User: The target is a DUF3598 domain-containing protein from an unclassified Sphingomonas.

Target sequence: MPNMLRHAGEWEGTYTHLARDGSLIDRHRTWTLCEFPASGEFAYIQSNRMTWDDGRVVERSFGGVFRDGMLHWDTDRFIGYGWETHCGSVMLRLDRKDSPGDHFVEIIHLSDDGTTRARTWQWFEQGVPTRRTLCDEVRVG

Starting nanobody sequence: QLQLVESGGGLVQAGGSMRLSCAASRNIIGMELGWHRQAPGKQRELVAKIVGKYVSYADSVKGRFTISRDNTKNTVYLQMNSLKVEDTAVYYCAATYLFSFEWYWGQGTQVTVSS

A model of the two together, with the target as the first chain:
Amino acid sequence: MPNMLRHAGEWEGTYTHLARDGSLIDRHRTWTLCEFPASGEFAYIQSNRMTWDDGRVVERSFGGVFRDGMLHWDTDRFIGYGWETHCGSVMLRLDRKDSPGDHFVEIIHLSDDGTTRARTWQWFEQGVPTRRTLCDEVRVG
Amino acid sequence: QLQLVESGGGLVQAGGSMRLSCAASRNIIGMELGWHRQAPGKQRELVAKIVGKYVSYADSVKGRFTISRDNTKNTVYLQMNSLKVEDTAVYYCAATYLFSFEWYWGQGTQVTVSS
């Protein structure tokens, strides 16, 4: 996954959560850190800090491993994998352990100069597509 | 921290109706919200869930129970109609932020359906 390595660094952006009909559910800020440790248990570590104007804060971190040219996650909250398309986009599918039978798919597009990325999520409940999430980020470090 | 407090439980005869309420200590916009129940000797099960405008129900309650929300009151509701003895359980309100995957739980409210 050579294009995934280009995602290394700090990102700031906005999550926009949309209902199936396209109406707004919620919008909030995010800070994302993508790390690729040279050694240790994980080949990829992601840290997130999500913030709202009313002062709510949610933080989390999780790790994945490279195996057979793919990124794999098996955490206490989700299990799945990610891959690169032939055009260099990153795709992932994660099955939720916190809500069995539910999953999501994400596509990530990194700009050619590596300064912006667009992340798009389709959520599924028992195989039925439900909400969507958009996240537009800029590199800040 | 987010706190959830259920109310509205109690004793009801089979065929009756009851409405549960769950008051949240913070804004519930951008949350996945649900009702779960745990009957004696059974595992906790999802009863109903709401995310934005999308609602879903366990098969055992479809057509009898309705989940709804009032964002201005930070409150989620479970309207329970045509109650059966099998609906007897402790009912829990649950919430998570859409990307946290970590659930907050209320302490529960007892619903007892007598024959």
């Amino acid at each position: 996954m050579p294009n995934m390595l280009r995602h290394a660094g700090e990102w700031e952006g906005t999550y926009t959560h949309l209902a199936r009909d396209g109406s707004l559910i919620d919008r909030h800020r995010t800070w994302t850190l993508c790390e690729f440790p040279a050694s240790g248990e994980f080949a990829y570590i992601q840290s997130n800090r999500m913030t709202w104007d009313d002062g709510r804060v949610v933080e989390r971190s999780f790790g994945g491993v490279f195996r057979d040219g793919m990124l794999h996650w098996d955490t206490d909250r989700f299990i799945g994998y990610g891959w690169e398309t032939h055009c260099g986009s990153v795709m992932l599918r994660l099955d939720r352990k916190d809500s069995p039978g539910d999953h999501f798919v994400e596509i990530i597009h990194l700009s050619d100069d590596g300064t912006t990325r667009a992340r798009t999520w389709q959520w599924f409940e028992q195989g039925v597509p439900t909400r969507r999430t958009l996240c537009d980020e800029v590199r800040v470090g | 921290q987010l706190q959830l407090v259920e109310s509205g439980g109690g004793l009801v005869q089979a065929g009756g109706s009851m409405r549960l309420s769950c008051a949240a200590s913070r804004n519930i916009i951008g949350m996945e919200l649900g009702w779960h129940r745990q009957a004696p000797g059974k595992q906790r099960e999802l009863v109903a869930k709401i995310v934005g405008k999308y609602v879903s129900y366990a098969d055992s309650v479809k057509g009898r129970f309705t989940i709804s929300r009032d964002n201005t009151k930070n409150t989620v509701y479970l309207q329970m109609n045509s109650l059966k003895v099998e609906d007897t359980a402790v009912y829990y309100c649950a919430a998570t932020y859409l990307f946290s995957f970590e659930w907050y739980w209320g302490q529960g409210t007892q619903v007892t359906v007598s024959s």

Expert: All structures and outcomes discussed here are computed predictions, not measurements.

User: The first step is Trp103→Ile in the binder's CDR3, numbering sequentially along each chain. The tryptophan rests against target Asp98 and hydrogen-bonds to it. Could this mutation boost affinity?

Expert: Yes, it is predicted to boost binding, and this becomes the working design. Ile103 gives up the hydrogen bond but touches both Asp98 and Arg77 of the target. Binder Glu32 gains a salt bridge to that arginine, while binder Phe99 loses a backbone hydrogen bond to target Arg60. The smaller side chain may let the loop settle more comfortably.

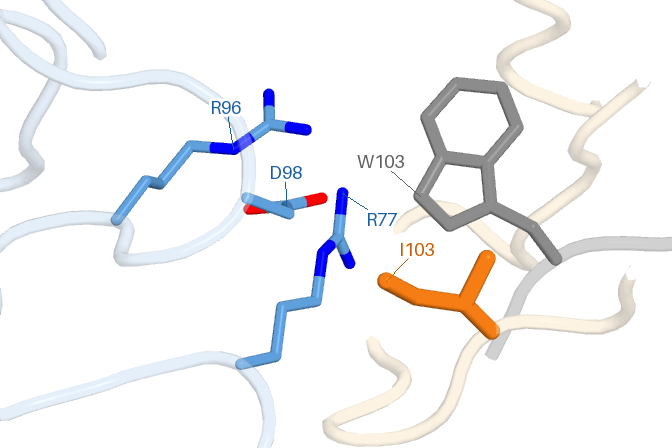
Trp103→Ile near target Arg77, Arg96 and Asp98, with the old side chain gray, the new one orange and target residues blue. Throughout, dashed lines are the polar contacts of just the one model drawn; some don't hold up in repeat predictions, and the text doesn't count them.

User: Binder Phe99 contacts target Tyr15, His28, Met50, Trp52 and Val58. What happens to binding with Phe99→Ala?

Expert: Predicted binding improves, so the mutation is kept. Of those partners, Ala99 retains only Tyr15. The contacts do not explain the gain, though the ring may have been crowding the site.

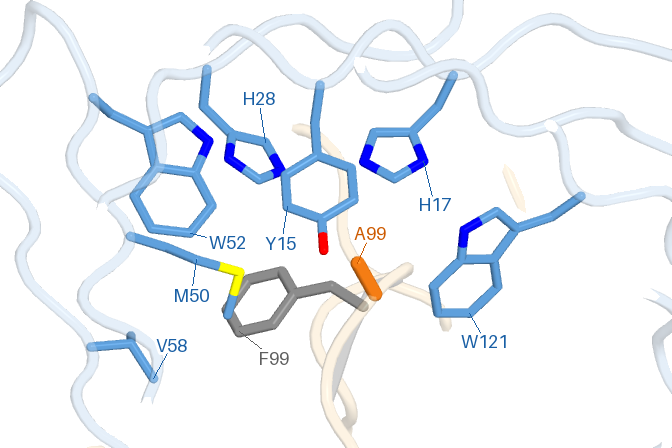
Phe99→Ala among target Tyr15, His28, Met50, Trp52 and Val58.

User: Binder Tyr97 lies against target Trp52 and Val58. Determine whether binding rises after Tyr97→Leu.

Expert: No, it falls sharply in the prediction, and Tyr97 stays. Leucine reaches the same partners, but binder Thr96 loses its hydrogen bond to target Arg77. A broad aromatic ring probably fits this hydrophobic patch better and helps position the loop.

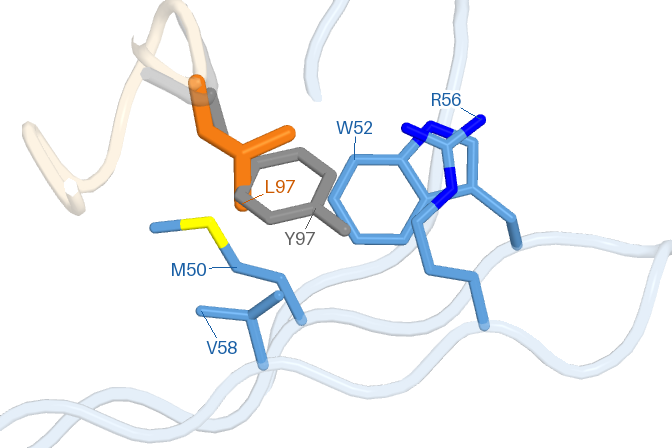
Tyr97→Leu beside target Met50, Trp52, Arg56 and Val58.

User: Binder Ser56, in CDR2, grazes target Glu125, and binder Ala99 touches target Tyr15. Could Ser56→Ile/Ala99→Gly strengthen binding?

Expert: No, the pair is expected to weaken it greatly and is dropped. Ile56 meets target Glu125 and Gln126, while Gly99 only skims target Tyr15, His17, Met50 and Trp121. Glycine may loosen CDR3, and isoleucine may suit its polar neighbors poorly, but this step cannot separate the two.

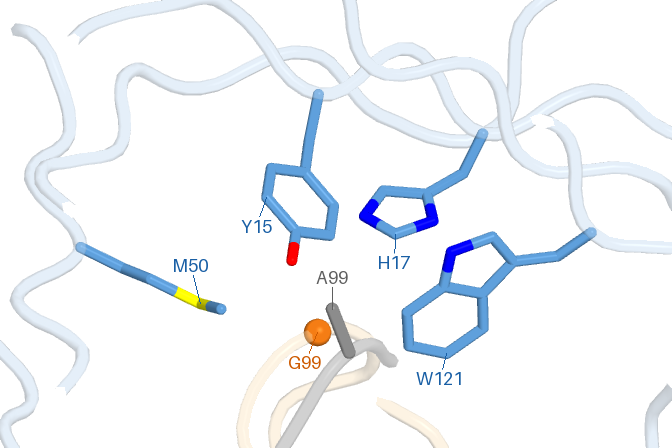
Ala99→Gly with target Tyr15, His17, Met50 and Trp121.

User: Binder Leu98 sits against target His17, Ile25 and Arg131. What happens when the binder carries Leu98→Phe?

Expert: Modelled binding deteriorates badly, so leucine remains. The ring keeps those partners and adds target Trp123. Extra contact need not mean better fit, and the larger, flat side chain may be the wrong shape here.

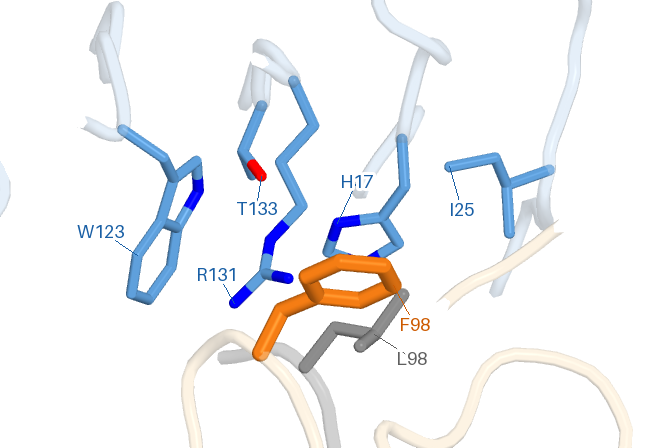
Leu98→Phe amid target His17, Ile25, Trp123 and Arg131.

User: Determine whether binding rises after Ser56→Gly, which removes a side chain that just brushes target Glu125.

Expert: No, it is predicted to stay flat, and the working design keeps serine. Gly56 has no lasting target contact, which suggests that the serine's light touch contributes little.

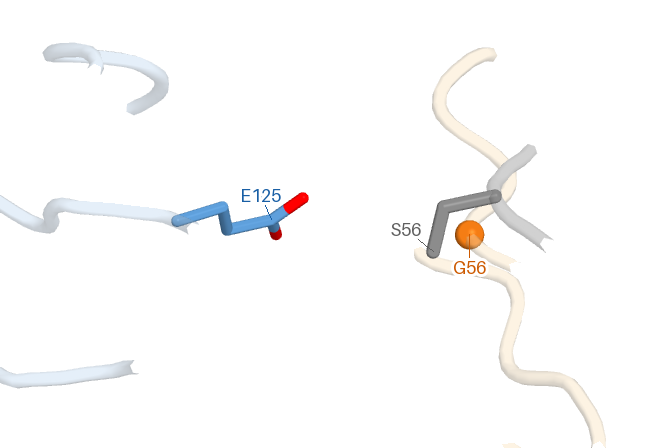
Ser56→Gly next to target Glu125.

User: Binder Glu32, in CDR1, forms salt bridges with target Arg77 and Arg96, though it lies near the like-charged target Asp98. Could Glu32→Tyr boost affinity?

Expert: No, computed binding drops steeply, and Glu32 is retained. Tyrosine makes only glancing contact with target Arg96, Ser99, Asp102, Glu125 and Arg131. The lost salt bridges probably matter more than any relief from repulsion.

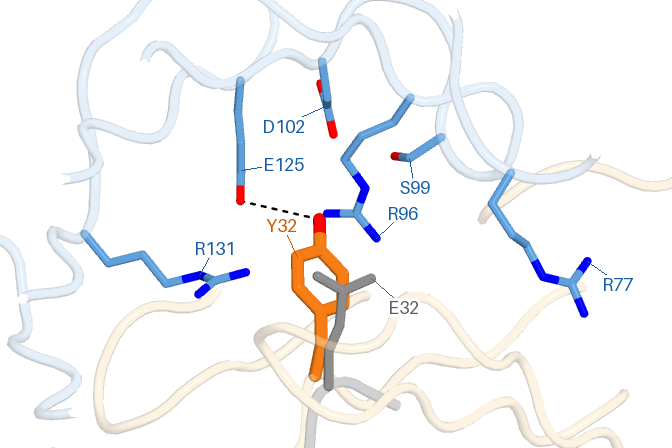
Glu32→Tyr facing target Arg77, Arg96, Ser99, Asp102, Glu125 and Arg131.

User: What happens to binding with Leu98→His, replacing the leucine that touches target His17, Ile25 and Arg131?

Expert: It is expected to deteriorate, so the mutation is set aside. His98 hydrogen-bonds to target Arg131 and, through its backbone, to target Arg77, but loses target Ile25. With both rings faring worse than leucine, this site seems to prefer an aliphatic side chain.

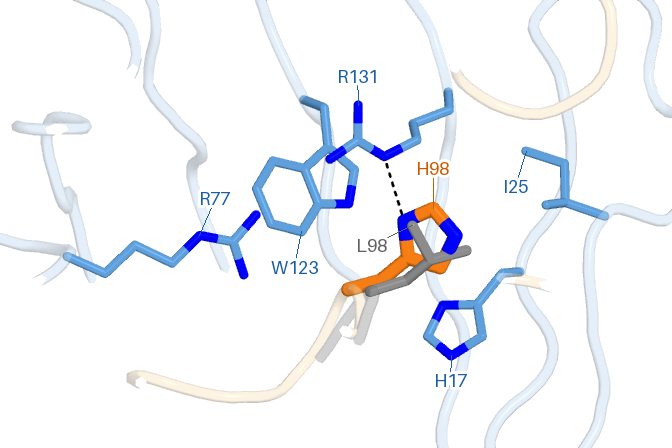
Leu98→His with target His17, Ile25, Arg77 and Arg131.

User: In CDR2, Lys53 forms a salt bridge with target Asp21. Binder Tyr54 leans on target Ala19 and Arg20, hydrogen-bonding to the latter's backbone. Determine whether binding rises after Lys53→Gly/Tyr54→Ile.

Expert: No, predicted binding stays flat, and neither mutation is kept. Gly53 loses touch with the target, Ile54 shifts to target Thr130, and binder Glu32 gains a salt bridge to target Arg131. Either the old contacts matter little or the new ones compensate.

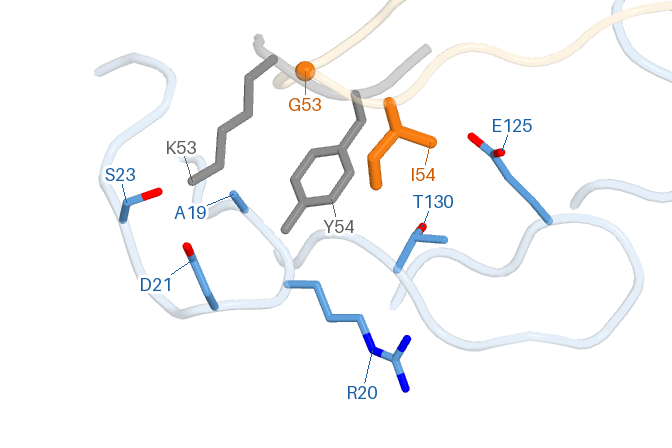
Lys53→Gly/Tyr54→Ile near target Ala19, Arg20, Asp21 and Thr130.

User: Binder Val55 has no stable target contact, while binder Thr96 touches and hydrogen-bonds to target Arg77. Could Val55→Pro/Thr96→Ala strengthen binding?

Expert: Yes, the pair is predicted to strengthen it, and both join the working design. Pro55 stays clear of the target, and Ala96 rests on Arg77 without the hydrogen bond. Binder Lys53 also loses its salt bridge, so the contacts offer no explanation. Proline might stiffen CDR2, or alanine might ease packing, but neither can be credited alone.

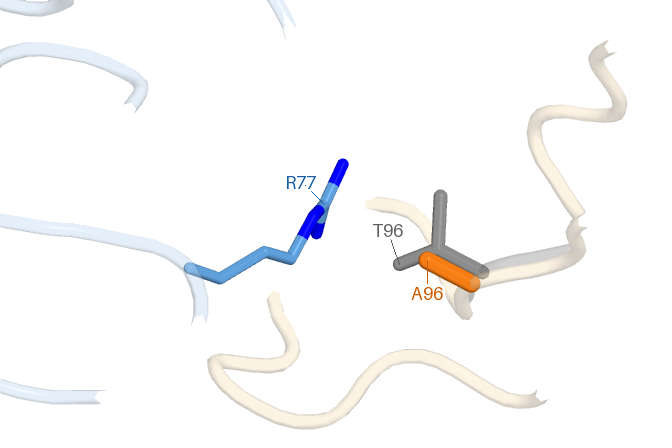
Thr96→Ala beside target Arg77.

User: Binder Arg26, in CDR1, scarcely reaches target Val57. What happens with Arg26→Lys?

Expert: Modelled binding stays level, and arginine remains. Lys26 makes no persistent target contact, so this swap, which preserves the charge, is probably too peripheral to matter.

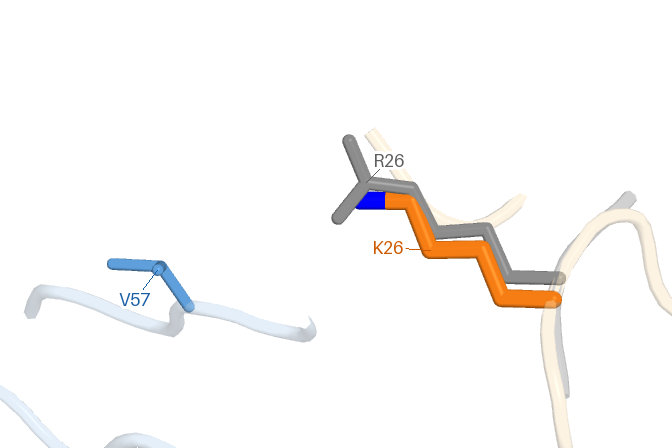
Arg26→Lys near target Val57.

User: Binder Ser56 still grazes target Glu125. Determine whether binding rises after Ser56→Ile alone.

Expert: No, it is computed to fall, so serine stays. Ile56 presses against Glu125, and binder His36 loses contact with target Asp98. A bulky hydrophobic group may shield the carboxylate from water while offering no polar partner. The larger drop with Ser56→Ile/Ala99→Gly hints that glycine also hurt, although the working design has since changed.

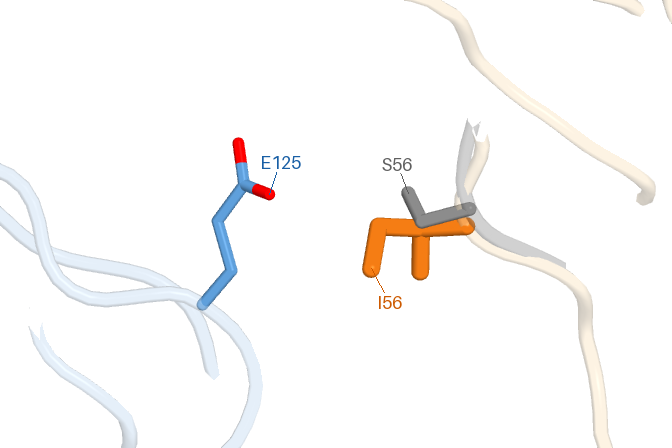
Ser56→Ile beside target Glu125.

User: Binder Gly30, in CDR1, lightly touches target Asp26. Could Gly30→Phe boost affinity?

Expert: No, it greatly reduces predicted binding and is discarded. Phe30 lies against target Ile25 and Asp26, while binder Asn27 loses its hydrogen bond to target Asp54. The ring may displace CDR1, or the loop may need a backbone shape that favors glycine.

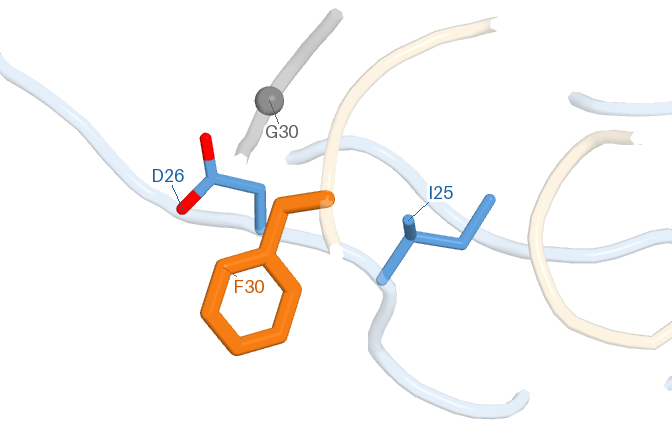
Gly30→Phe with target Ile25 and Asp26.

User: What happens when the binder carries Ser56→Asp, at the serine that skims target Glu125?

Expert: Binding is expected to stay level, and the working design is unchanged. Asp56 touches Glu125 and brings its negative charge near both that residue and target Asp102. Since glycine and aspartate are tolerated and isoleucine is not, hydrophobic or branched bulk seems the greater problem here.

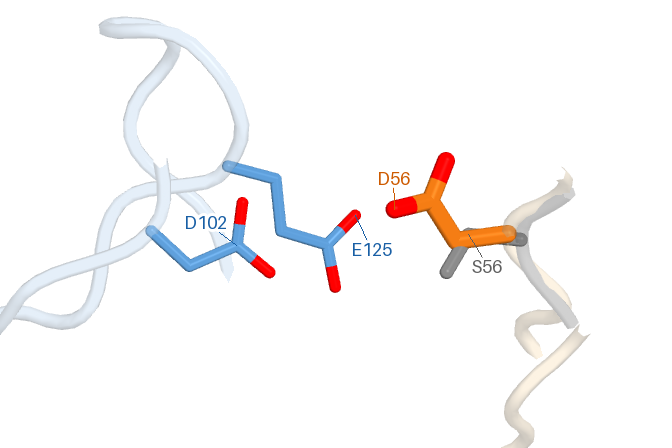
Ser56→Asp near target Asp102 and Glu125.

User: Binder Ile29 hydrogen-bonds through its backbone to target Arg56. Determine whether binding rises after Ile29→Val.

Expert: No, it stays flat in the prediction, and isoleucine is kept. Val29 makes the same bond, presumably because a backbone interaction is little affected by trimming the side chain.

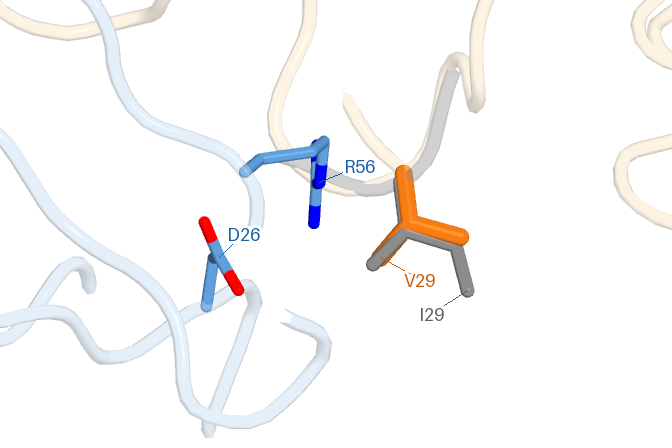
Ile29→Val with target Asp26 and Arg56.

User: Binder Ala96 rests on target Arg77. Could Ala96→Glu strengthen binding?

Expert: No, computed binding stays level, so alanine remains. Glu96 forms salt bridges with target Arg77 and Arg96, but sits near target Asp98, and binder Glu32 trades its bridge to Arg77 for one to target Arg131. The two glutamates may compete for the same positive charge, cancelling any gain.

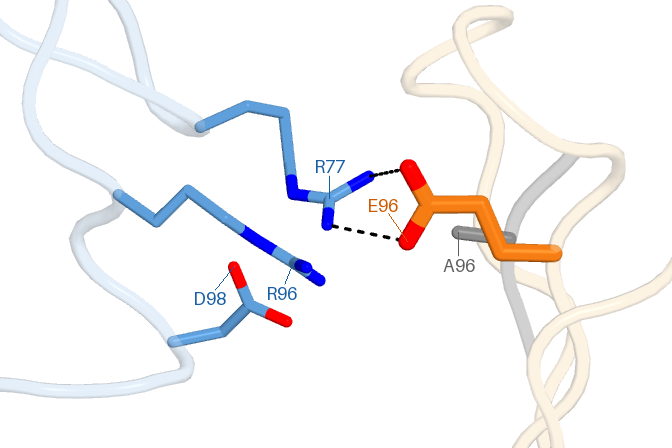
Ala96→Glu among target Arg77, Arg96 and Asp98.

User: Binder Phe101 nestles among target Phe62, Thr75, Phe78, Leu94 and Phe104. What happens with Phe101→Glu?

Expert: Predicted binding holds level, and the mutation is not adopted. Glu101 loses Leu94 and Phe104 but gains a salt bridge to target Arg60 and a hydrogen bond between its backbone and that of target Arg77. These polar contacts plausibly offset the lost hydrophobic packing.

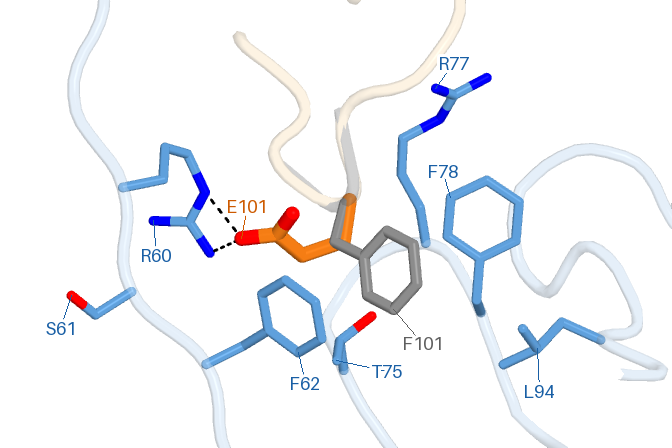
Phe101→Glu amid target Arg60, Phe62, Thr75, Arg77, Phe78 and Leu94.

User: Which design comes out best overall?

Expert: The one carrying Val55→Pro/Thr96→Ala/Phe99→Ala/Trp103→Ile, which is predicted to bind far better than the start.

Its sequence is: QLQLVESGGGLVQAGGSMRLSCAASRNIIGMELGWHRQAPGKQRELVAKIVGKYPSYADSVKGRFTISRDNTKNTVYLQMNSLKVEDTAVYYCAAAYLASFEIYWGQGTQVTVSS

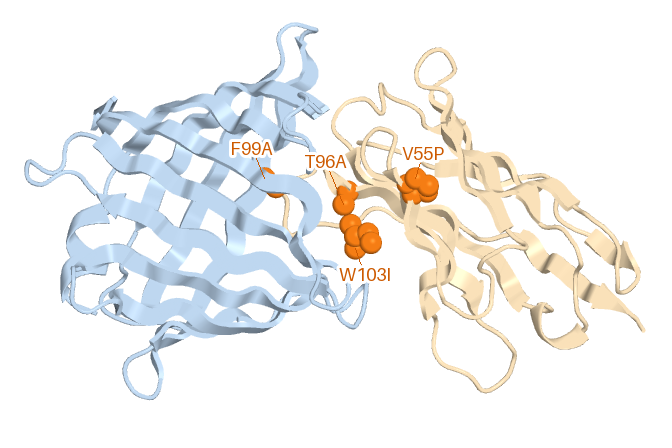
The final complex, with the target pale blue, the binder pale orange and side chains that differ from the start as orange spheres.

User: What does this target want from a binder?

Expert: The predictions favor a closely fitted CDR3 supported by complementary charge. On the binder, that means aromatic Tyr97 against target Trp52 and Val58, aliphatic Leu98 against target His17, Ile25 and Arg131, and acidic Glu32 facing target Arg77 and Arg96. They also prefer alanine to phenylalanine at binder position 99, and isoleucine to tryptophan at 103. Binder Pro55 and Ala96 are favored as a pair.

Binder position 101 accepts either phenylalanine in the target's hydrophobic cluster or glutamate paired with target Arg60. Binder Lys49 forms modelled salt bridges with target Asp102 and Glu125, though no step tests their value.

The predictions argue against rings at binder positions 30 and 98, tyrosine at 32, leucine at 97, isoleucine at 56 and, less certainly, glycine at 99. Overall, they favor matching each side chain to its site over simply adding contacts.